Tuning a nanobody against a Peribacillus deserti protein

The target is a DUF2653 domain-containing protein from Peribacillus deserti.

Target sequence: MEILFNEQDLIDSLCVYTSLRENIPPEQVQADLGYDQEYGFSASSLAYGRTLRFDEQDMIDAVADYLQEYHQFRPDSLHVKFSYLEEDGIAAVIQVNNSY

Starting nanobody, numbered sequentially rather than by an antibody scheme: QVQLQESGGGLVAAGGSLRLSCAASGNIFSIKTTGWYRQAPGKERELVASIASDGIIIYADSVKGRFTISRDNAKNTVYLAMASLKPEDTAVYYCAASRLGLPGYGPGDEGYYDYWGQGTQVTVSS

Folding the sequences together gives this model.
Amino acid sequence: MEILFNEQDLIDSLCVYTSLRENIPPEQVQADLGYDQEYGFSASSLAYGRTLRFDEQDMIDAVADYLQEYHQFRPDSLHVKFSYLEEDGIAAVIQVNNSY
Amino acid sequence: QVQLQESGGGLVAAGGSLRLSCAASGNIFSIKTTGWYRQAPGKERELVASIASDGIIIYADSVKGRFTISRDNAKNTVYLAMASLKPEDTAVYYCAASRLGLPGYGPGDEGYYDYWGQGTQVTVSS
């Protein structure tokens, strides 16, 4: 099965990810996504004047943590792939493996 | 209590399109996830697609790129737009809804869903 994350879903996952690690309410976190054709996918969050930087693995971890917390998926069953399209922005497709 | 009513099933030629509707009534504000399942004769019931209140969408691999799930909150209705239909899509299609997930179940598991519609037949002729 395949799970779809749009740009807002990815932003929400990073806000929650930042919230849990910094002990900040997620509504106080602003997240931004980035794509560079040479350097790939990245993100940042801003809360209380402090900026955190995320690489692609951090973004994968945020998606997996979100799906585990709110949708009861096992993180080790998930394979996350990011994409960028000019009209759609940054998105993710998550493949779910049902193997035990 | 939540009641689900499917509509939009019928006979369609291969390569054709159809749109299913699932209208929800009753205590609809408790619904976390709405999904479509299907069951072909002699087969187990399988997930087709689901949409959660946070906007997360799931598709079965067999319908990816051909089917689209969407929600109209004003009408309390979830749609399944089916395109490029194949004879193997022939089944009874069920709408299902969940309030809160049970521990150990996710949107891909039948046990996750508390409410089920009566089903609507989709038949795709070759």
């Amino acid at each position: 099965m395949e799970i779809l994350f749009n740009e807002q879903d990815l932003i929400d996952s990073l806000c929650v990810y930042t919230s849990l690690r910094e002990n900040i309410p997620p509504e106080q976190v602003q997240a931004d996504l980035g794509y560079d054709q040479e350097y790939g996918f990245s993100a940042s969050s801003l809360a209380y004047g402090r900026t955190l930087r995320f690489d692609e693995q951090d973004m994968i971890d945020a998606v997996a943590d979100y799906l585990q917390e709110y949708h009861q998926f096992r993180p080790d069953s998930l394979h996350v792939k990011f994409s960028y399209l000019e009209e759609d922005g940054i998105a993710a497709v998550i493949q779910v493996n049902n193997s035990y | 209590q939540v009641q689900l009513q499917e509509s939009g099933g019928g006979l369609v030629a291969a390569g054709g399109s159809l749109r299913l509707s699932c209208a929800a009534s009753g205590n609809i504000f408790s619904i976390k996830t709405t999904g479509w399942y299907r069951q072909a004769p002699g087969k187990e019931r399988e997930l087709v697609a689901s949409i959660a209140s946070d906007g997360i969408i799931i598709y079965a691999d067999s319908v990816k790129g051909r089917f689209t799930i969407s929600r109209d909150n004003a009408k309390n209705t979830v749609y399944l737009a089916m395109a490029s239909l194949k004879p193997e899509d022939t089944a009874v299609y069920y709408c299902a809804a969940s309030r809160l997930g049970l521990p150990g179940y996710g949107p891909g598991d039948e046990g996750y869903y508390d409410y089920w519609g009566q089903g609507t037949q989709v038949t795709v002729s070759s």

Every structure here is modelled and every effect on binding is predicted, not measured.

The first candidate makes the mutation P107→V in the binder's CDR3 loop, where the proline rests against target F73. Can another small hydrophobic residue do the same job?

Result: The mutation is computed to be unfavorable, and the starting design remains the incumbent, the best so far. The candidate has no reliably placed complex to inspect. Proline's ring may matter for its fit against F73 or for the way it restrains the loop.

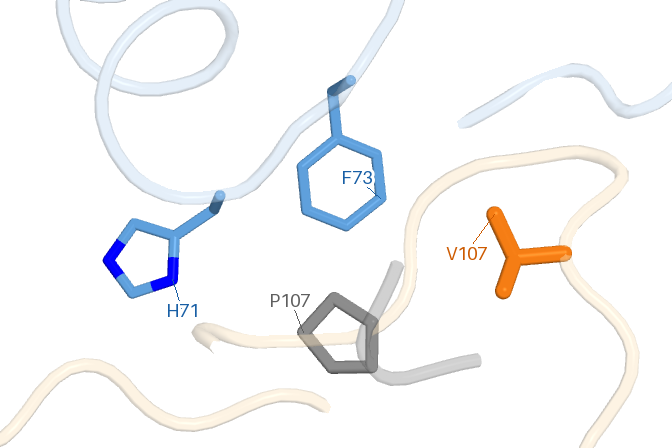
P107→V is overlaid on the earlier pose, with the old side chain gray, the new one orange, and target H71 and F73 blue. Here and below, any dashes link polar atoms that lie close in one sampled model; the text follows the consensus of the predictions, so the two can differ.

Binder G111, also in CDR3, makes no consistent contact with the target. What does G111→D do?

Result: It comes out behind in the prediction, with no dependable binding arrangement, and is dropped. Contacts do not explain this, though the loop may need a backbone shape that glycine adopts more easily.

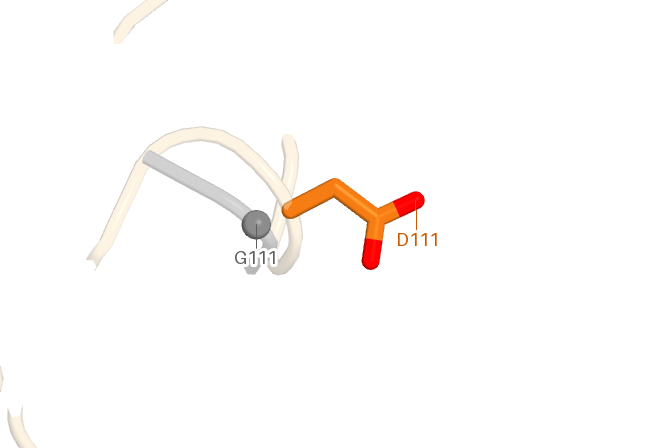
G111→D is shown with no target residue near enough to draw.

In CDR2, binder D54 hydrogen-bonds to Y66 and H71, both helical residues of the target. Can a hydroxyl stand in for the carboxylate in D54→S?

Result: The calculation strongly disfavors it, so D54 stays. The model cannot place the candidate with confidence. Serine is shorter and uncharged, and probably cannot reach both partners at once.

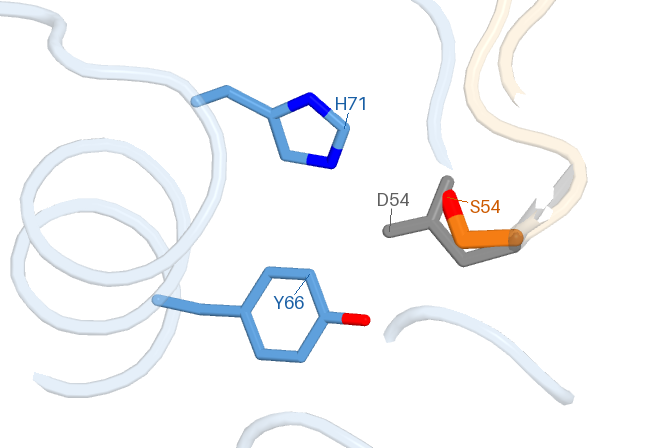
D54→S is overlaid on the earlier pose beside target Y66 and H71.

Binder Y59 in CDR2 lies along a target strand, forming a backbone hydrogen bond with E2 and leaning on L4. How does Y59→D fare?

Result: This mutation is expected to hurt badly and is not kept. No trustworthy pose emerges. Aspartate likely gives up the packing on target L4 while bringing a negative charge close to the acidic E2.

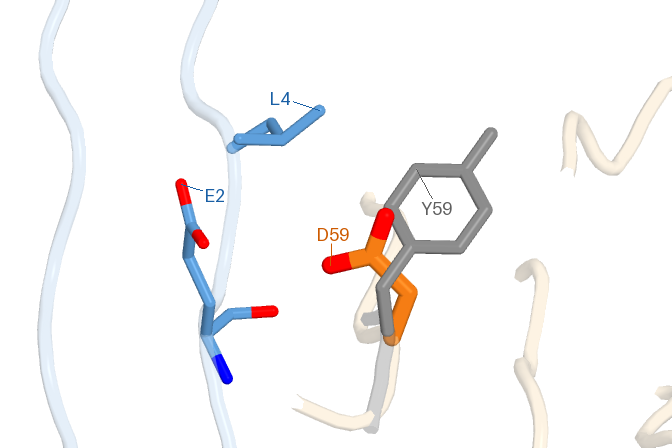
Y59→D is overlaid on the earlier pose beside target E2 and L4.

The small side chain of binder A52 in CDR2 only grazes target H71. What happens when it grows, with A52→L?

Result: The modelled interaction gets stronger, and this candidate becomes the incumbent. L52 now packs against target H71, as does binder P107. In exchange, binder K32 loses its hydrogen bond to the backbone of target Y70, and binder I56 loses its packing on target D9 and H71. Leucine plausibly fills space that alanine leaves open, covering enough of the histidine ring to outweigh those losses.

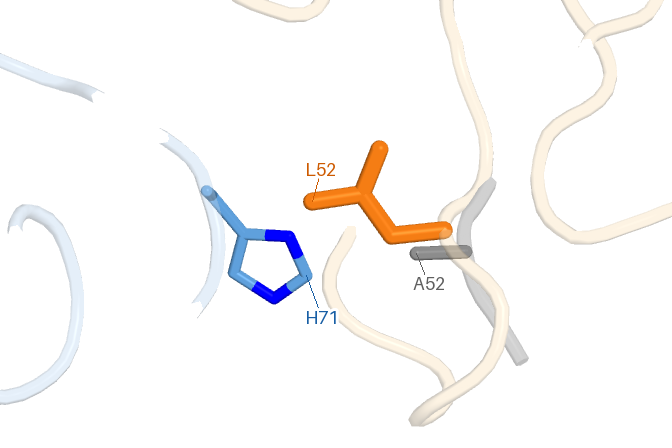
A52→L is shown with target H71.

Binder I56 in CDR2 now sits against target F5 and Y66, while binder Y105 in CDR3 brushes target Q72. What follows from combining I56→V and Y105→R?

Result: The pair comes out far behind in the prediction, and neither mutation is kept. The binding geometry becomes uncertain. Valine may leave a gap beside the target's aromatic rings, or arginine may unsettle CDR3, but the two effects cannot be separated.

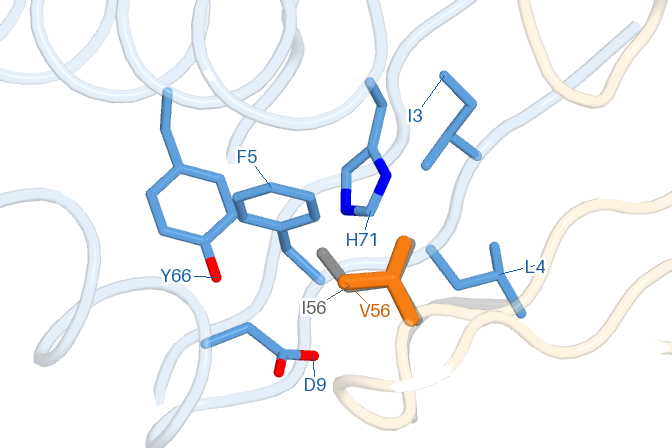
I56→V is shown with nearby target residues, including F5, D9, Y66 and H71.

Binder Y59 still has its backbone bond to target E2 and its contact with L4. How does the strand receive Y59→R?

Result: Arginine is favored by the calculation and joins L52 in the incumbent. R59 keeps both contacts and adds a salt bridge to target E2, while binder I57 gains packing on L4. Set beside the aspartate candidate, this suggests that charge matters here: arginine's tip complements the glutamate, and its long stem can still lie against the leucine.

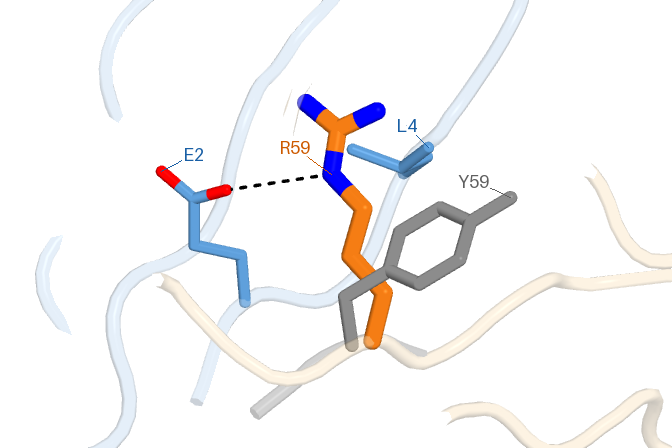
Y59→R is shown with target E2 and L4.

Binder G106 in CDR3 makes only glancing contact with target H71. What comes of giving it a side chain, with G106→T?

Result: The mutation is expected to help, and the incumbent takes it on. T106 packs against F73 in a target loop, and binder Y105 gains a backbone hydrogen bond to target Q72. The side chain probably covers aromatic surface that glycine cannot reach, and may also steady CDR3.

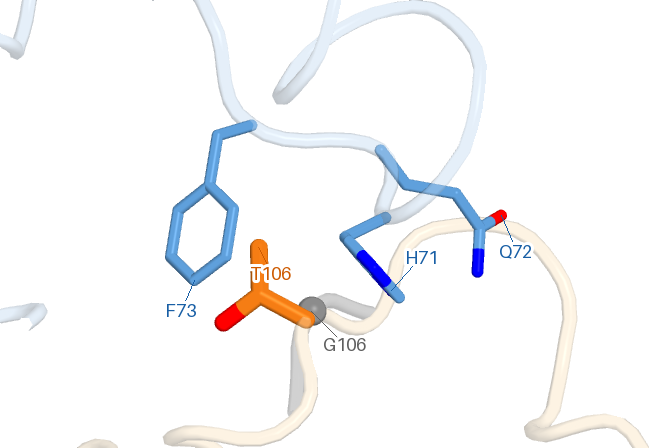
G106→T is shown with target H71, Q72 and F73.

Binder I57 in CDR2 pairs backbone to backbone with target L4 and packs against it, while binder T106 rests on target F73. How do I57→L and T106→H perform together?

Result: This candidate comes out ahead in the prediction, and both mutations carry forward. L57 and H106 keep the contacts of the residues they replace, and binder L102 gains a backbone hydrogen bond to target Q72. Histidine's ring may suit F73, or leucine may fit L4 more comfortably, but neither can be credited alone.

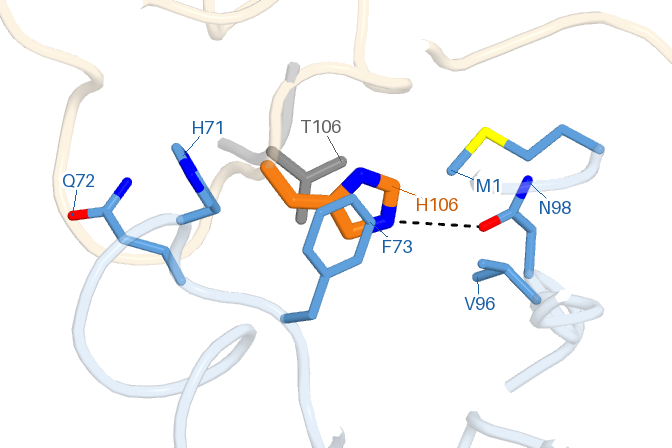
T106→H is shown with nearby target residues, including H71, Q72 and F73.

Binder I58 in CDR2 nestles among target M1, I3 and F73, and binder P107 lies against target H71 and F73. What happens when both take on a charge, with I58→K and P107→D?

Result: The combination is computed to be highly unfavorable, and the incumbent stands. The model finds no convincing way to seat this candidate. Both positions face a largely nonpolar patch, where a charged group would probably shed water without finding a partner. Either mutation, or both, could be responsible.

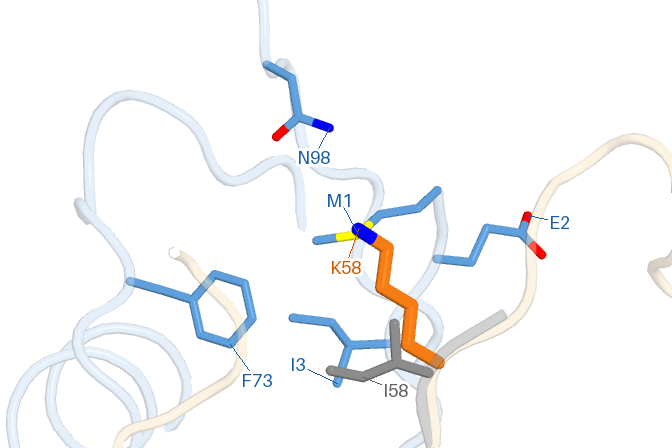
I58→K is overlaid on the earlier pose beside target residues including M1, I3 and F73.

Binder L57 meets target L4 through both a backbone bond and packing. What is the effect of a large aromatic ring, L57→W?

Result: The modelled interaction gets much weaker, so L57 stays. W57 makes the same kinds of contact with L4, which leaves the drop unexplained. Its bulky, rigid ring may be awkward to accommodate beside the target strand.

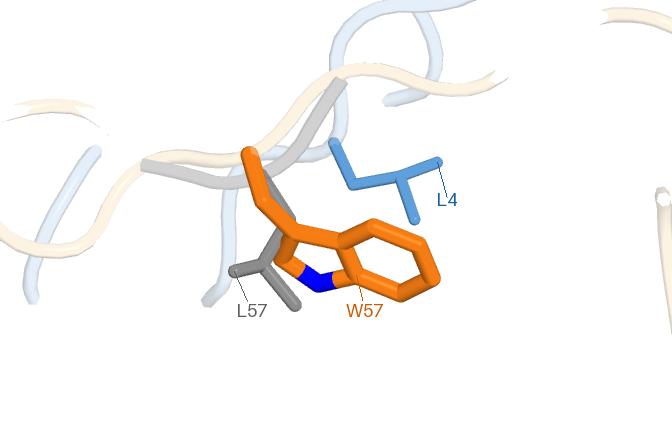
L57→W is shown with target L4.

Binder G101 in CDR3 lies just within reach of target Q72. How does G101→L turn out?

Result: The predicted interaction is essentially unchanged, and the incumbent keeps its glycine. L101 also only skims Q72, so the added hydrophobic surface apparently finds little to cover.

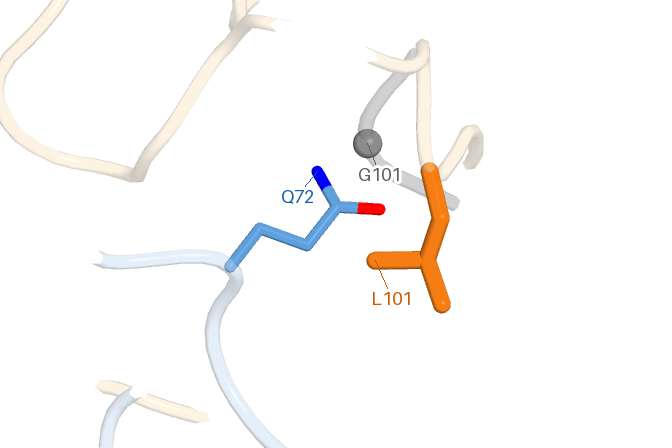
G101→L is shown with target Q72.

Further along CDR3, binder Y105 makes a backbone hydrogen bond to target Q72, and binder G108 lightly touches target M1. What do Y105→T and G108→Q bring as a pair?

Result: Together they are expected to hurt substantially, and both are discarded. Q108 does pack against target M1, and binder framework residue D61 gains a hydrogen bond to the M1 backbone. However, T105 only grazes Q72, binder L102 loses its own bond to Q72, and binder I56 and P107 lose their packing on target D9 and H71, respectively. The gains around M1 seem too small to repay these losses, though the blame cannot be assigned to one mutation.

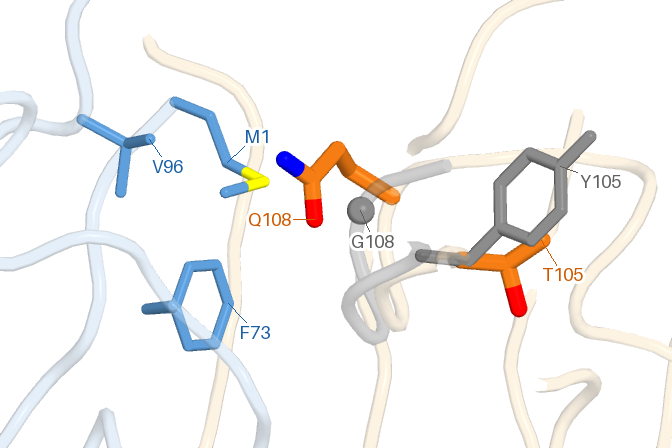
G108→Q and Y105→T are shown with target M1, F73 and V96.

Back in CDR2, binder L52 covers target H71, and binder I56 rests against target F5, D9 and Y66. How does the interface respond to L52→K with I56→K?

Result: This candidate is heavily disfavored by the calculation, so L52 and I56 remain. Its placement on the target is unreliable. Although the acidic D9 is near position 56, the surroundings are mostly rings, which likely suit branched hydrophobic side chains better than flexible, charged ones. The share of each lysine is unknown.

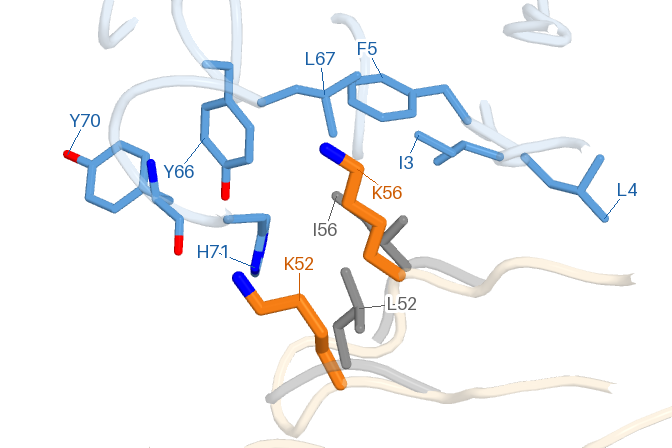
I56→K and L52→K are overlaid on the earlier pose beside target residues including F5, Y66, Y70 and H71.

Binder L102 in CDR3 forms a backbone hydrogen bond to target Q72. What does a polar side chain do here, in L102→Q?

Result: The candidate comes out about level in the prediction, and the incumbent keeps L102. Q102 preserves the bond to Q72, while binder I56 loses its contact with target D9 at no evident cost. Since the bond runs through the backbone, the choice of side chain probably matters little.

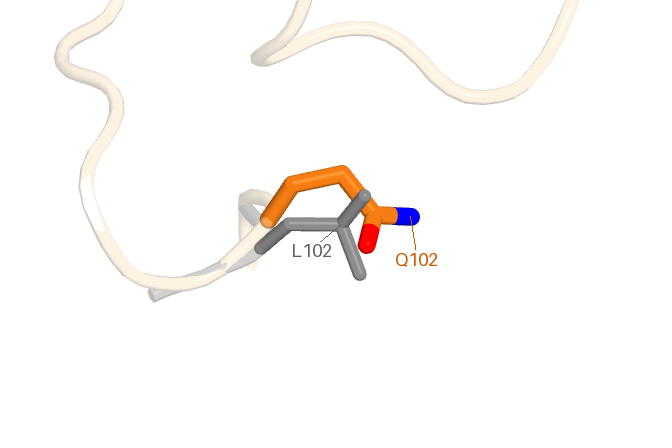
L102→Q is shown with no target residue near enough to draw.

Binder L57 still packs on target L4 and pairs with its backbone. Where does L57→Y land?

Result: Tyrosine is computed to be unfavorable and is not adopted. Y57 retains both interactions with L4, so again the contacts do not account for the outcome. With the larger tryptophan faring worse still, the pattern suggests that this position prefers a compact aliphatic side chain.

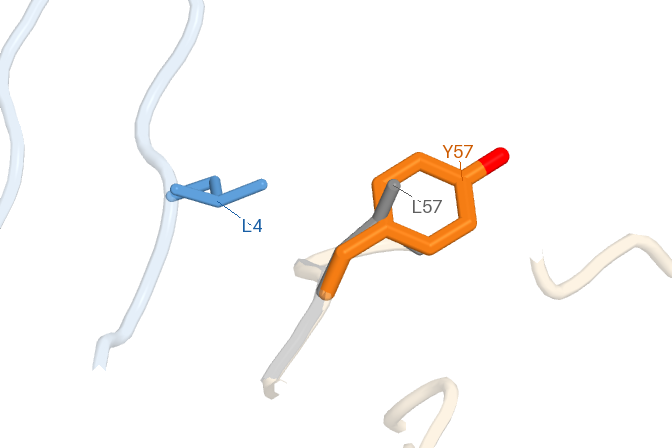
L57→Y is shown with target L4.

The best design overall is the incumbent carrying A52→L, I57→L, Y59→R and G106→H, the last reached by way of threonine. It comes out far ahead of the starting nanobody in the prediction, and its interface is modelled with confidence.

Final sequence: QVQLQESGGGLVAAGGSLRLSCAASGNIFSIKTTGWYRQAPGKERELVASILSDGILIRADSVKGRFTISRDNAKNTVYLAMASLKPEDTAVYYCAASRLGLPGYHPGDEGYYDYWGQGTQVTVSS

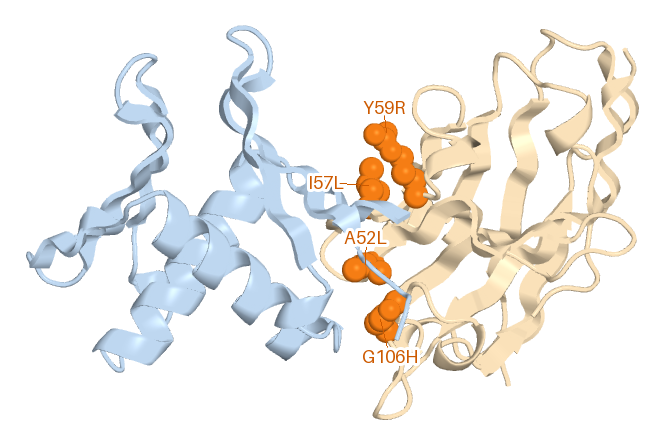
The final complex is shown with the target pale blue, the binder pale orange, and the side chains that differ from the start as orange spheres.

Against this target, the predictions favor a binder whose CDR2 pairs with the N-terminal strand, with backbone hydrogen bonds from binder positions 57 and 59 to target L4 and E2. Position 57 does best with an aliphatic residue such as leucine. Position 59 suits a long, positive side chain, which joins binder framework residue K64 in bridging to target E2.

Beside that strand, the calculation favors hydrophobic cover: binder L52 on target H71, I56 on F5 and Y66, and I58 on M1, I3 and F73, although the evidence for positions 56 and 58 comes only from double mutations. It also favors keeping the carboxylate of binder D54, which bonds to target Y66 and H71. In CDR3, it prefers proline at 107 and a side chain at 106, such as threonine or histidine, that can lie against target F73, with backbone bonds from positions 102 and 105 to target Q72.

The predictions argue against an acid at binder position 59 or 111, serine at 54, aromatic bulk at 57, and charges among the hydrophobic contacts. Both candidates that replace binder Y105 fall far behind, each with a second mutation, so keeping that tyrosine is the cautious choice. The substitutions tried at binder positions 101 and 102 are tolerated but offer no predicted gain.